The target is a DUF6036 domain-containing protein from Xanthomonadales, possibly a single domain of it.

Target sequence: MAFNLREIFRTLADAKVDYVVVGGLAVILHGYLRATADLDLAIGLSPDNARRGMASLAAIGLRPRLPVTLEDFADPAKRAEWRDNRNMLVFPLWDPSNPLRSIDVFIDEPIAFEQLFQNAVTKEVDGVPVRVASIPHLIEMKRRAGRARDIEDIDKLQQIFEAGSDE

Starting minibinder sequence: KRYEFTVTRRDGRFEIRVVDGDDTRTFEVDADDVDPDELARRIAEALRDDGADVVIIPDDPNDPELFEFGLELLLRLIFYLELLRSLDR

In silico complex, binder last:
Amino acid sequence: MAFNLREIFRTLADAKVDYVVVGGLAVILHGYLRATADLDLAIGLSPDNARRGMASLAAIGLRPRLPVTLEDFADPAKRAEWRDNRNMLVFPLWDPSNPLRSIDVFIDEPIAFEQLFQNAVTKEVDGVPVRVASIPHLIEMKRRAGRARDIEDIDKLQQIFEAGSDE
Amino acid sequence: KRYEFTVTRRDGRFEIRVVDGDDTRTFEVDADDVDPDELARRIAEALRDDGADVVIIPDDPNDPELFEFGLELLLRLIFYLELLRSLDR
């Protein structure tokens, strides 16, 4: 398996990290099975939750791709500096022992995390429950991004949303 | 290049079909004995396209076993296509 998704989501759940899967994997988990490069996460950015999230991901071997620390991520002032002075939108993590595994964690929340989390849906991946952004929130995030792939994803998500009451 | 794989369940087997220009390629596995790593590797090597963009289309969206097969195939195929890209460097 290209990613050990069970391991990632198990470790986040065990540490009681509030998170929501967004981006390409969220599209896949809603039913549009198209290729994606990375795993994209929103996590709650309170210092305690951010610290638990980073510690959990570090415990399974993920490391920052940038010359900063996981503790720096938990510091709101550091995140604000990265956003405002370096135009960083995500904090990239990777597995040095398996470099094809990478995770992007949002620094700047396009939708307030509490709303993302409150409306998130639970999907099951390899027997593990996973919190996934709602289709309406995914569409909003993709409209703001505006890339060519996002237009296609929006069309497919809308079709799934409108058909999702079949049963 | 975009590749759309239609997956179907037929007579206890999963069939994967993709059209590549004028060619149609078909892969089959026994639904009770799937080796998804081996299948994904075969498909990735057959495509020989390090820029491949893949979509899996289950022909029955209400068949949960077919959907799970498609999801697992997609995730492993992404890995092998990325591996092939890294080797071309």

All structures here are computed, and every effect on binding is a prediction that has not been tested by experiment.

Round 1 changes the binder with V54->T, G70->L, L74->I and R76->D, and predicted affinity decreases sharply. In the starting design, which is the baseline, V54 forms a backbone hydrogen bond with target A35. On the binder's second helix, L74 rests against target I28, L33 and R34, G70 grazes target L33, and R76 meets target M1. The variant cannot be placed reliably, so no single change can be blamed.

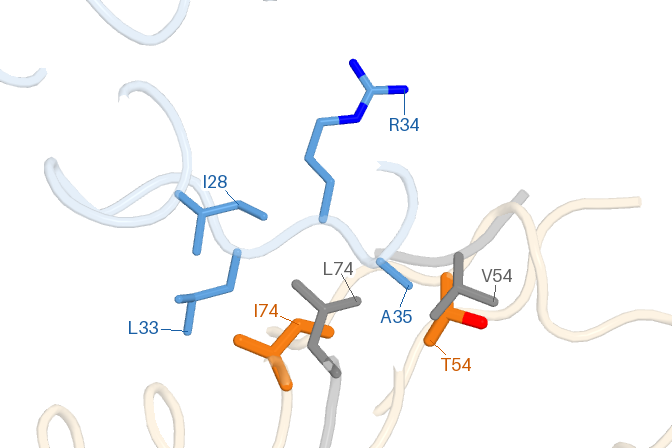
L74->I and V54->T near target I28, L33, R34 and A35, with old side chains gray, new ones orange and target residues blue. Here and below, any dashes link polar atoms that lie close in one sampled model; a bond that most other predictions lack is treated as absent in the text.

Round 2 tries G70->A and F79->I, which together are predicted to be harmless but bring no gain. Alanine, like glycine, only brushes target L33. The smaller isoleucine keeps F79's contact with target A2 but loses target L100, and binder P58 and L71 slip off target L33. Those losses are not reflected in the outcome, and the baseline stays.

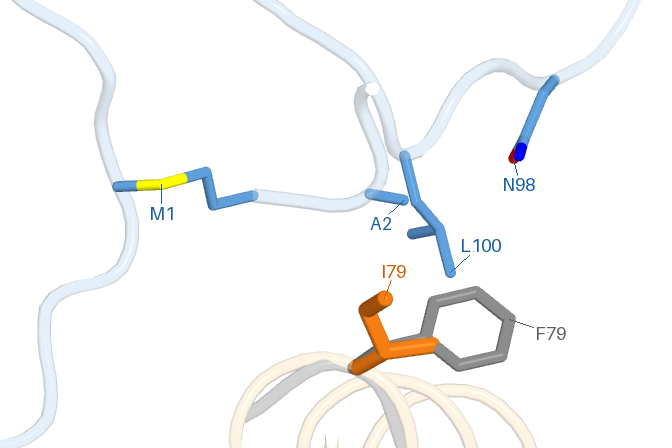
F79->I with target M1, A2, N98 and L100.

In round 3, V54->A and L71->R are predicted to be severely damaging. Binder L71 normally lies against target L33, and the variant has no dependable binding pose. A charged arginine probably suits that hydrophobic contact poorly. Alanine can still make V54's backbone bond, but it favors strands less than valine and may loosen the binder's fourth strand.

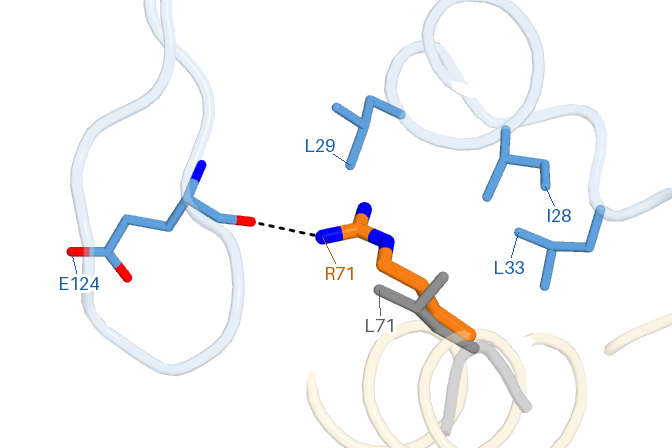
L71->R with target I28, L29, L33 and E124.

Round 4 combines P58->N, L74->F, R76->M and L83->F, and the modelled interaction gets much weaker. The original residues meet the target at L33 (P58), at I28, L33 and R34 (L74), at M1 (R76) and lightly at L100 (L83). No trustworthy complex emerges. Polar asparagine may be a poor neighbor for target L33, or phenylalanine too bulky at position 74.

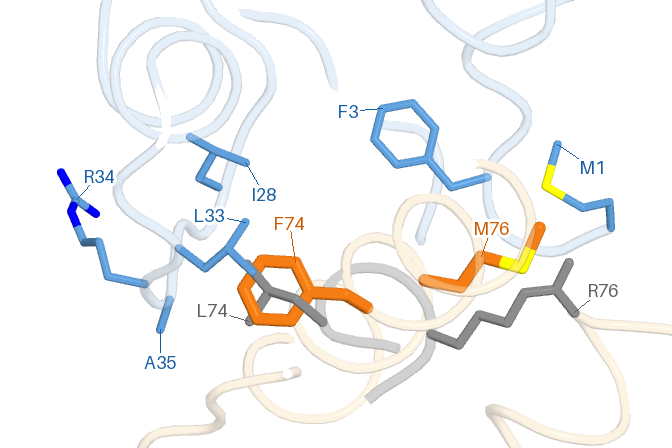
L74->F and R76->M with target M1, F3, I28, L33, R34 and A35.

With V54->D and L75->I in round 5, predicted affinity decreases steeply. Binder L75 contacts target L5 in the baseline, while the variant's placement is uncertain. Aspartate is a poor strand former and isoleucine is less at home in a helix than leucine, so either could disturb the binder's shape at the interface.

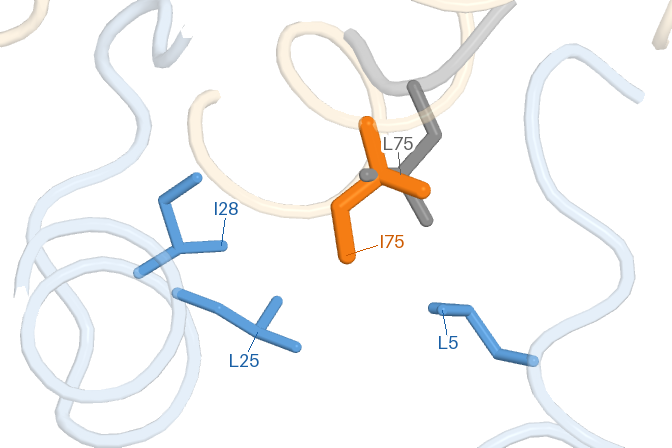
L75->I, laid onto the earlier design's pose, with target L5, L25 and I28.

Round 6 pairs N62->H with L74->W and is predicted to be very harmful, leaving no credible pose. Binder N62 is in a loop with no lasting contact to the target, so suspicion falls mainly on tryptophan. The space that leucine fills beside target I28, L33 and R34 may not admit so large a side chain.

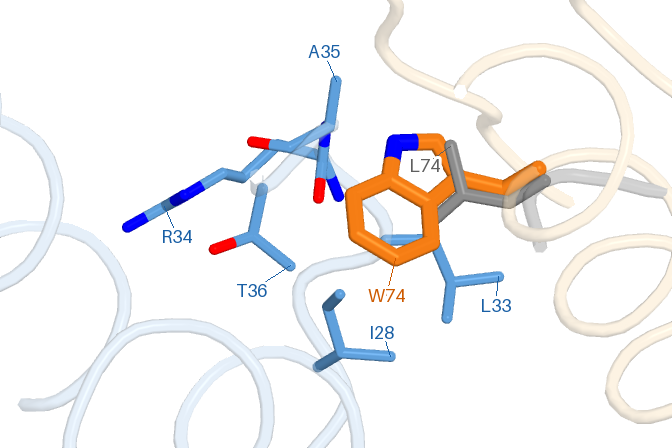
L74->W, laid onto the earlier design's pose, with target I28, L33, R34, A35 and T36.

Round 7 brings D37->W, V54->Q, F67->L and F79->S, and the modelled interaction becomes far weaker. In the baseline, D37 skims target M1, V54 pairs with target A35, F67 covers target G31 and L33, and F79 meets target A2 and L100. The new contacts cannot be read with confidence. Removing both aromatic rings plausibly costs hydrophobic surface, and valine's strand preference is lost too.

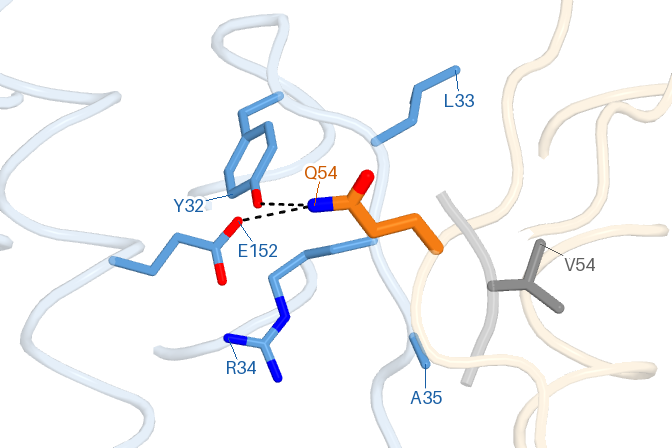
V54->Q with target Y32, L33, R34, A35 and E152.

For round 8 the changes are V55->A and E82->K, and predicted affinity decreases. Alanine still touches target R34, as valine does. Where glutamate only grazes target L100, lysine settles against it and hydrogen-bonds to the backbone of target A37. These gains do not explain the decline, which might reflect the smaller strand residue or the reversed charge. The starting design remains the baseline.

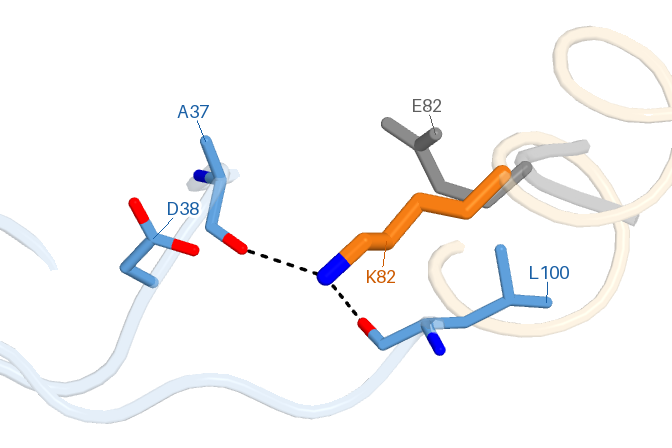
E82->K with target A37, D38 and L100.

Round 9 introduces R25->T and E68->R, which are predicted to be helpful. Neither binder position, in the third strand and second helix respectively, holds a contact with the target before or after. Elsewhere, binder L83 now sits against target L100. The effect may be indirect, since threonine suits strands and arginine suits helices, but the contacts do not establish a cause. Both changes enter the baseline.

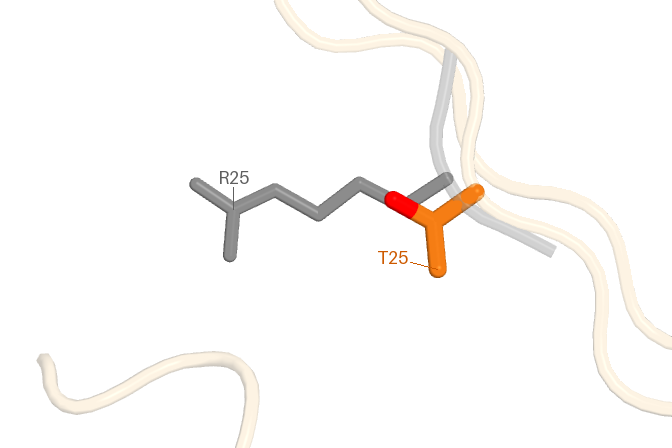
R25->T, with no target residue close enough to be drawn.

In round 10, L75->F and E82->D are predicted to be damaging. In the updated baseline, L75 only skims target M1, L5 and L25, whereas phenylalanine presses against these and target I28. Aspartate also makes firmer contact with target L100 than glutamate does. However, binder L71 loses target L33, so the larger ring may fill one spot by shifting the helix away from another.

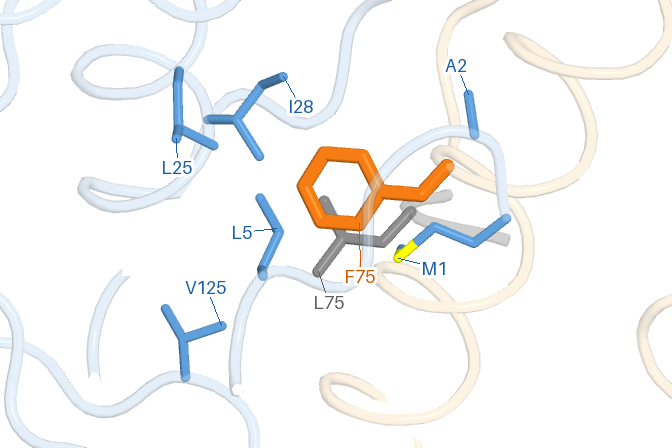
L75->F with target M1, A2, L5, L25, I28 and V125.

Round 11 applies L71->H, L74->V, R76->H and F79->D, and the modelled interaction gets drastically weaker, with no convincing pose. Much of the helix's binding face is altered: L71 against target L29 and L33, L74 against target I28, L33 and R34, R76 against target M1, and F79 against target F3 and L100. Smaller or more polar residues probably cover this largely hydrophobic surface badly.

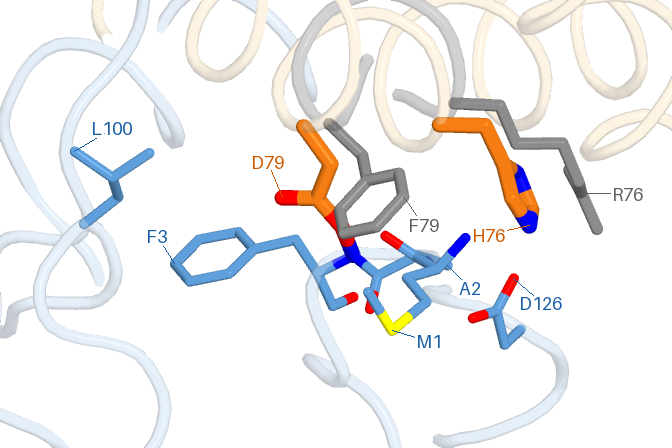
F79->D and R76->H with target M1, A2, F3, L100 and D126.

The round 12 changes, L74->E, R76->D, L83->I and S86->D, are predicted to be highly harmful. They replace the residues facing target I28, L33 and R34 (L74), target M1 (R76) and target L100 (L83 and, faintly, S86). The variant's position on the target is unresolved. Burying glutamate in leucine's place is a likely cost, and the added acids may also repel one another along the helix.

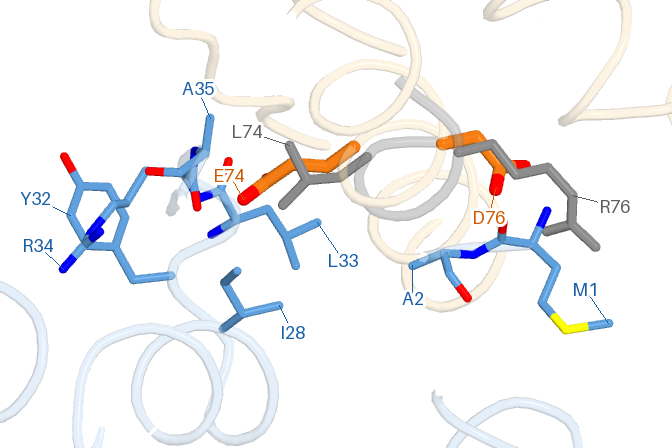
L74->E and R76->D, laid onto the earlier design's pose, with target M1, A2, I28, Y32, L33, R34 and A35.

Round 13 tests D53->E, F67->N, L74->I and E82->S, and predicted affinity decreases. Glutamate preserves D53's salt bridge to target R149, and position 82 stays marginal. Asparagine gives up F67's hold on target G31 and L33, while isoleucine trades target I28 for A35, and binder I78 gains target T36. Lost hydrophobic coverage is a reasonable explanation. Since a pose survives here, L74->I alone probably does not account for the collapse in round 1.

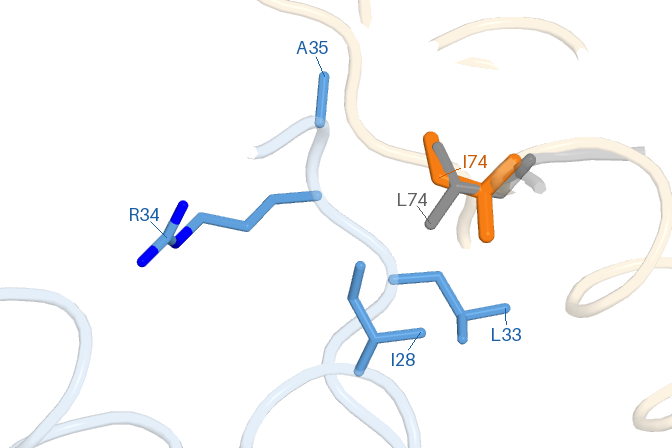
L74->I with target I28, L33, R34 and A35.

Round 14 makes I57->Y, G70->A, E72->R and I78->M, a set predicted to be advantageous. Tyrosine reaches target Y32, which isoleucine does not, and binder V55 joins it there, although binder I56 loses its side-chain contact with target L33. Flexible methionine keeps I78's contact with target A35 and adds target M1 and T36. A70 still only brushes target L33, and R72 comes just within reach of the oppositely charged target D126. Broader packing plausibly drives the gain, though no change is isolated, and all four join the baseline.

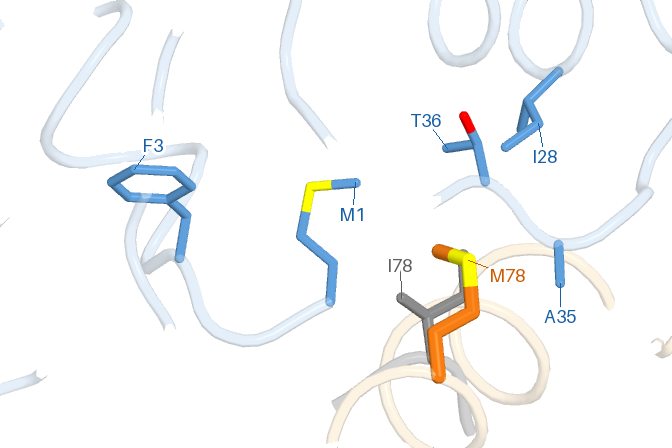
I78->M with target M1, F3, I28, A35 and T36.

Under L47->R, P58->L, A70->G and L87->A in round 15, the modelled interaction gets weaker. Binder positions 47 and 87 remain clear of the target, leucine takes over proline's contact with target L33, and position 70 still grazes it. Nearby, binder V55 loses target Y32, F67 swaps target G31 for L29, and I56 regains target L33. The strand and helix seem to shift, and glycine may make the helix less stable.

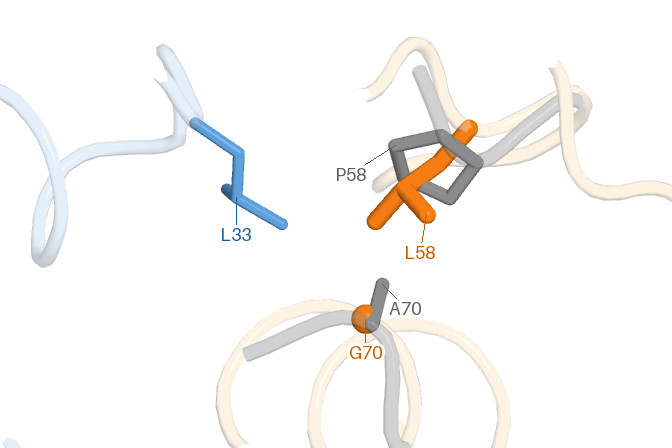
P58->L and A70->G with target L33.

Round 16 consists of V55->I, R72->N, M78->F and E82->S, and is predicted to be harmful. Isoleucine keeps valine's contacts with target Y32 and R34, and asparagine, now uncharged, still skims target D126. Phenylalanine retains target A35 and T36 but exchanges methionine's contact with target M1 for A37. Serine loses target L100, which E82 leans on in this baseline. Reduced reach toward target M1 and L100 may explain the decline, and the baseline stands.

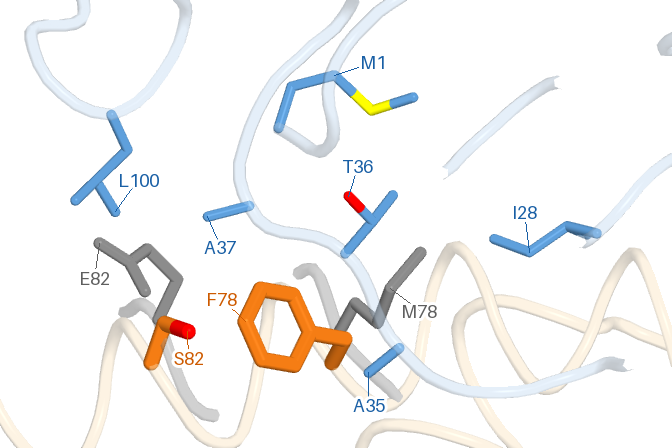
M78->F and E82->S with target M1, I28, A35, T36, A37 and L100.

The best design overall comes from round 14 and carries R25->T, I57->Y, E68->R, G70->A, E72->R and I78->M. Its predicted affinity is far above that of the starting design, and its interface is modelled with confidence.

Final sequence: KRYEFTVTRRDGRFEIRVVDGDDTTTFEVDADDVDPDELARRIAEALRDDGADVVIYPDDPNDPELFRFALRLLLRLMFYLELLRSLDR

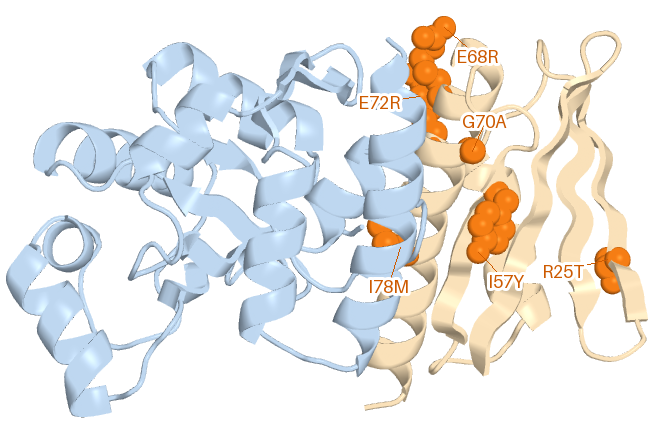
The whole final complex, with the target pale blue, the binder pale orange and side chains that differ from the start as orange spheres.

The predictions favor a binder that grips the target's G31 to T36 loop with both a strand and a helix. On the binder's strand, V54 and I56 make backbone hydrogen bonds to target A35 and L33. Small hydrophobic V55 covers target Y32 and R34, aromatic Y57 meets target Y32, and P58 rests on target L33. Binder R2 adds a salt bridge to target E152.

Along the binder's helix, the models prefer aromatic F67 and leucines at 71 and 74 around target L33, with small A70 alongside. Further along, L75, flexible M78 and F79 gather around target M1, with L75 also touching target L5, and E82 reaches target L100. Isoleucine appears tolerated at 79, at least alongside G70->A.

The changes to avoid are polar or charged residues at binder positions 67, 71, 74 and 79, and aromatic rings at 74, 75 and 78. Every variant replacing V54, L71 or R76 is predicted to be much weaker, and every one replacing L74 or E82 also loses ground. All of these include other changes, so the evidence against any single substitution is circumstantial. Extra contacts at one position do not ensure a predicted gain, and the models favor adding them while keeping the strand pairing and the leucines around target L33 in place.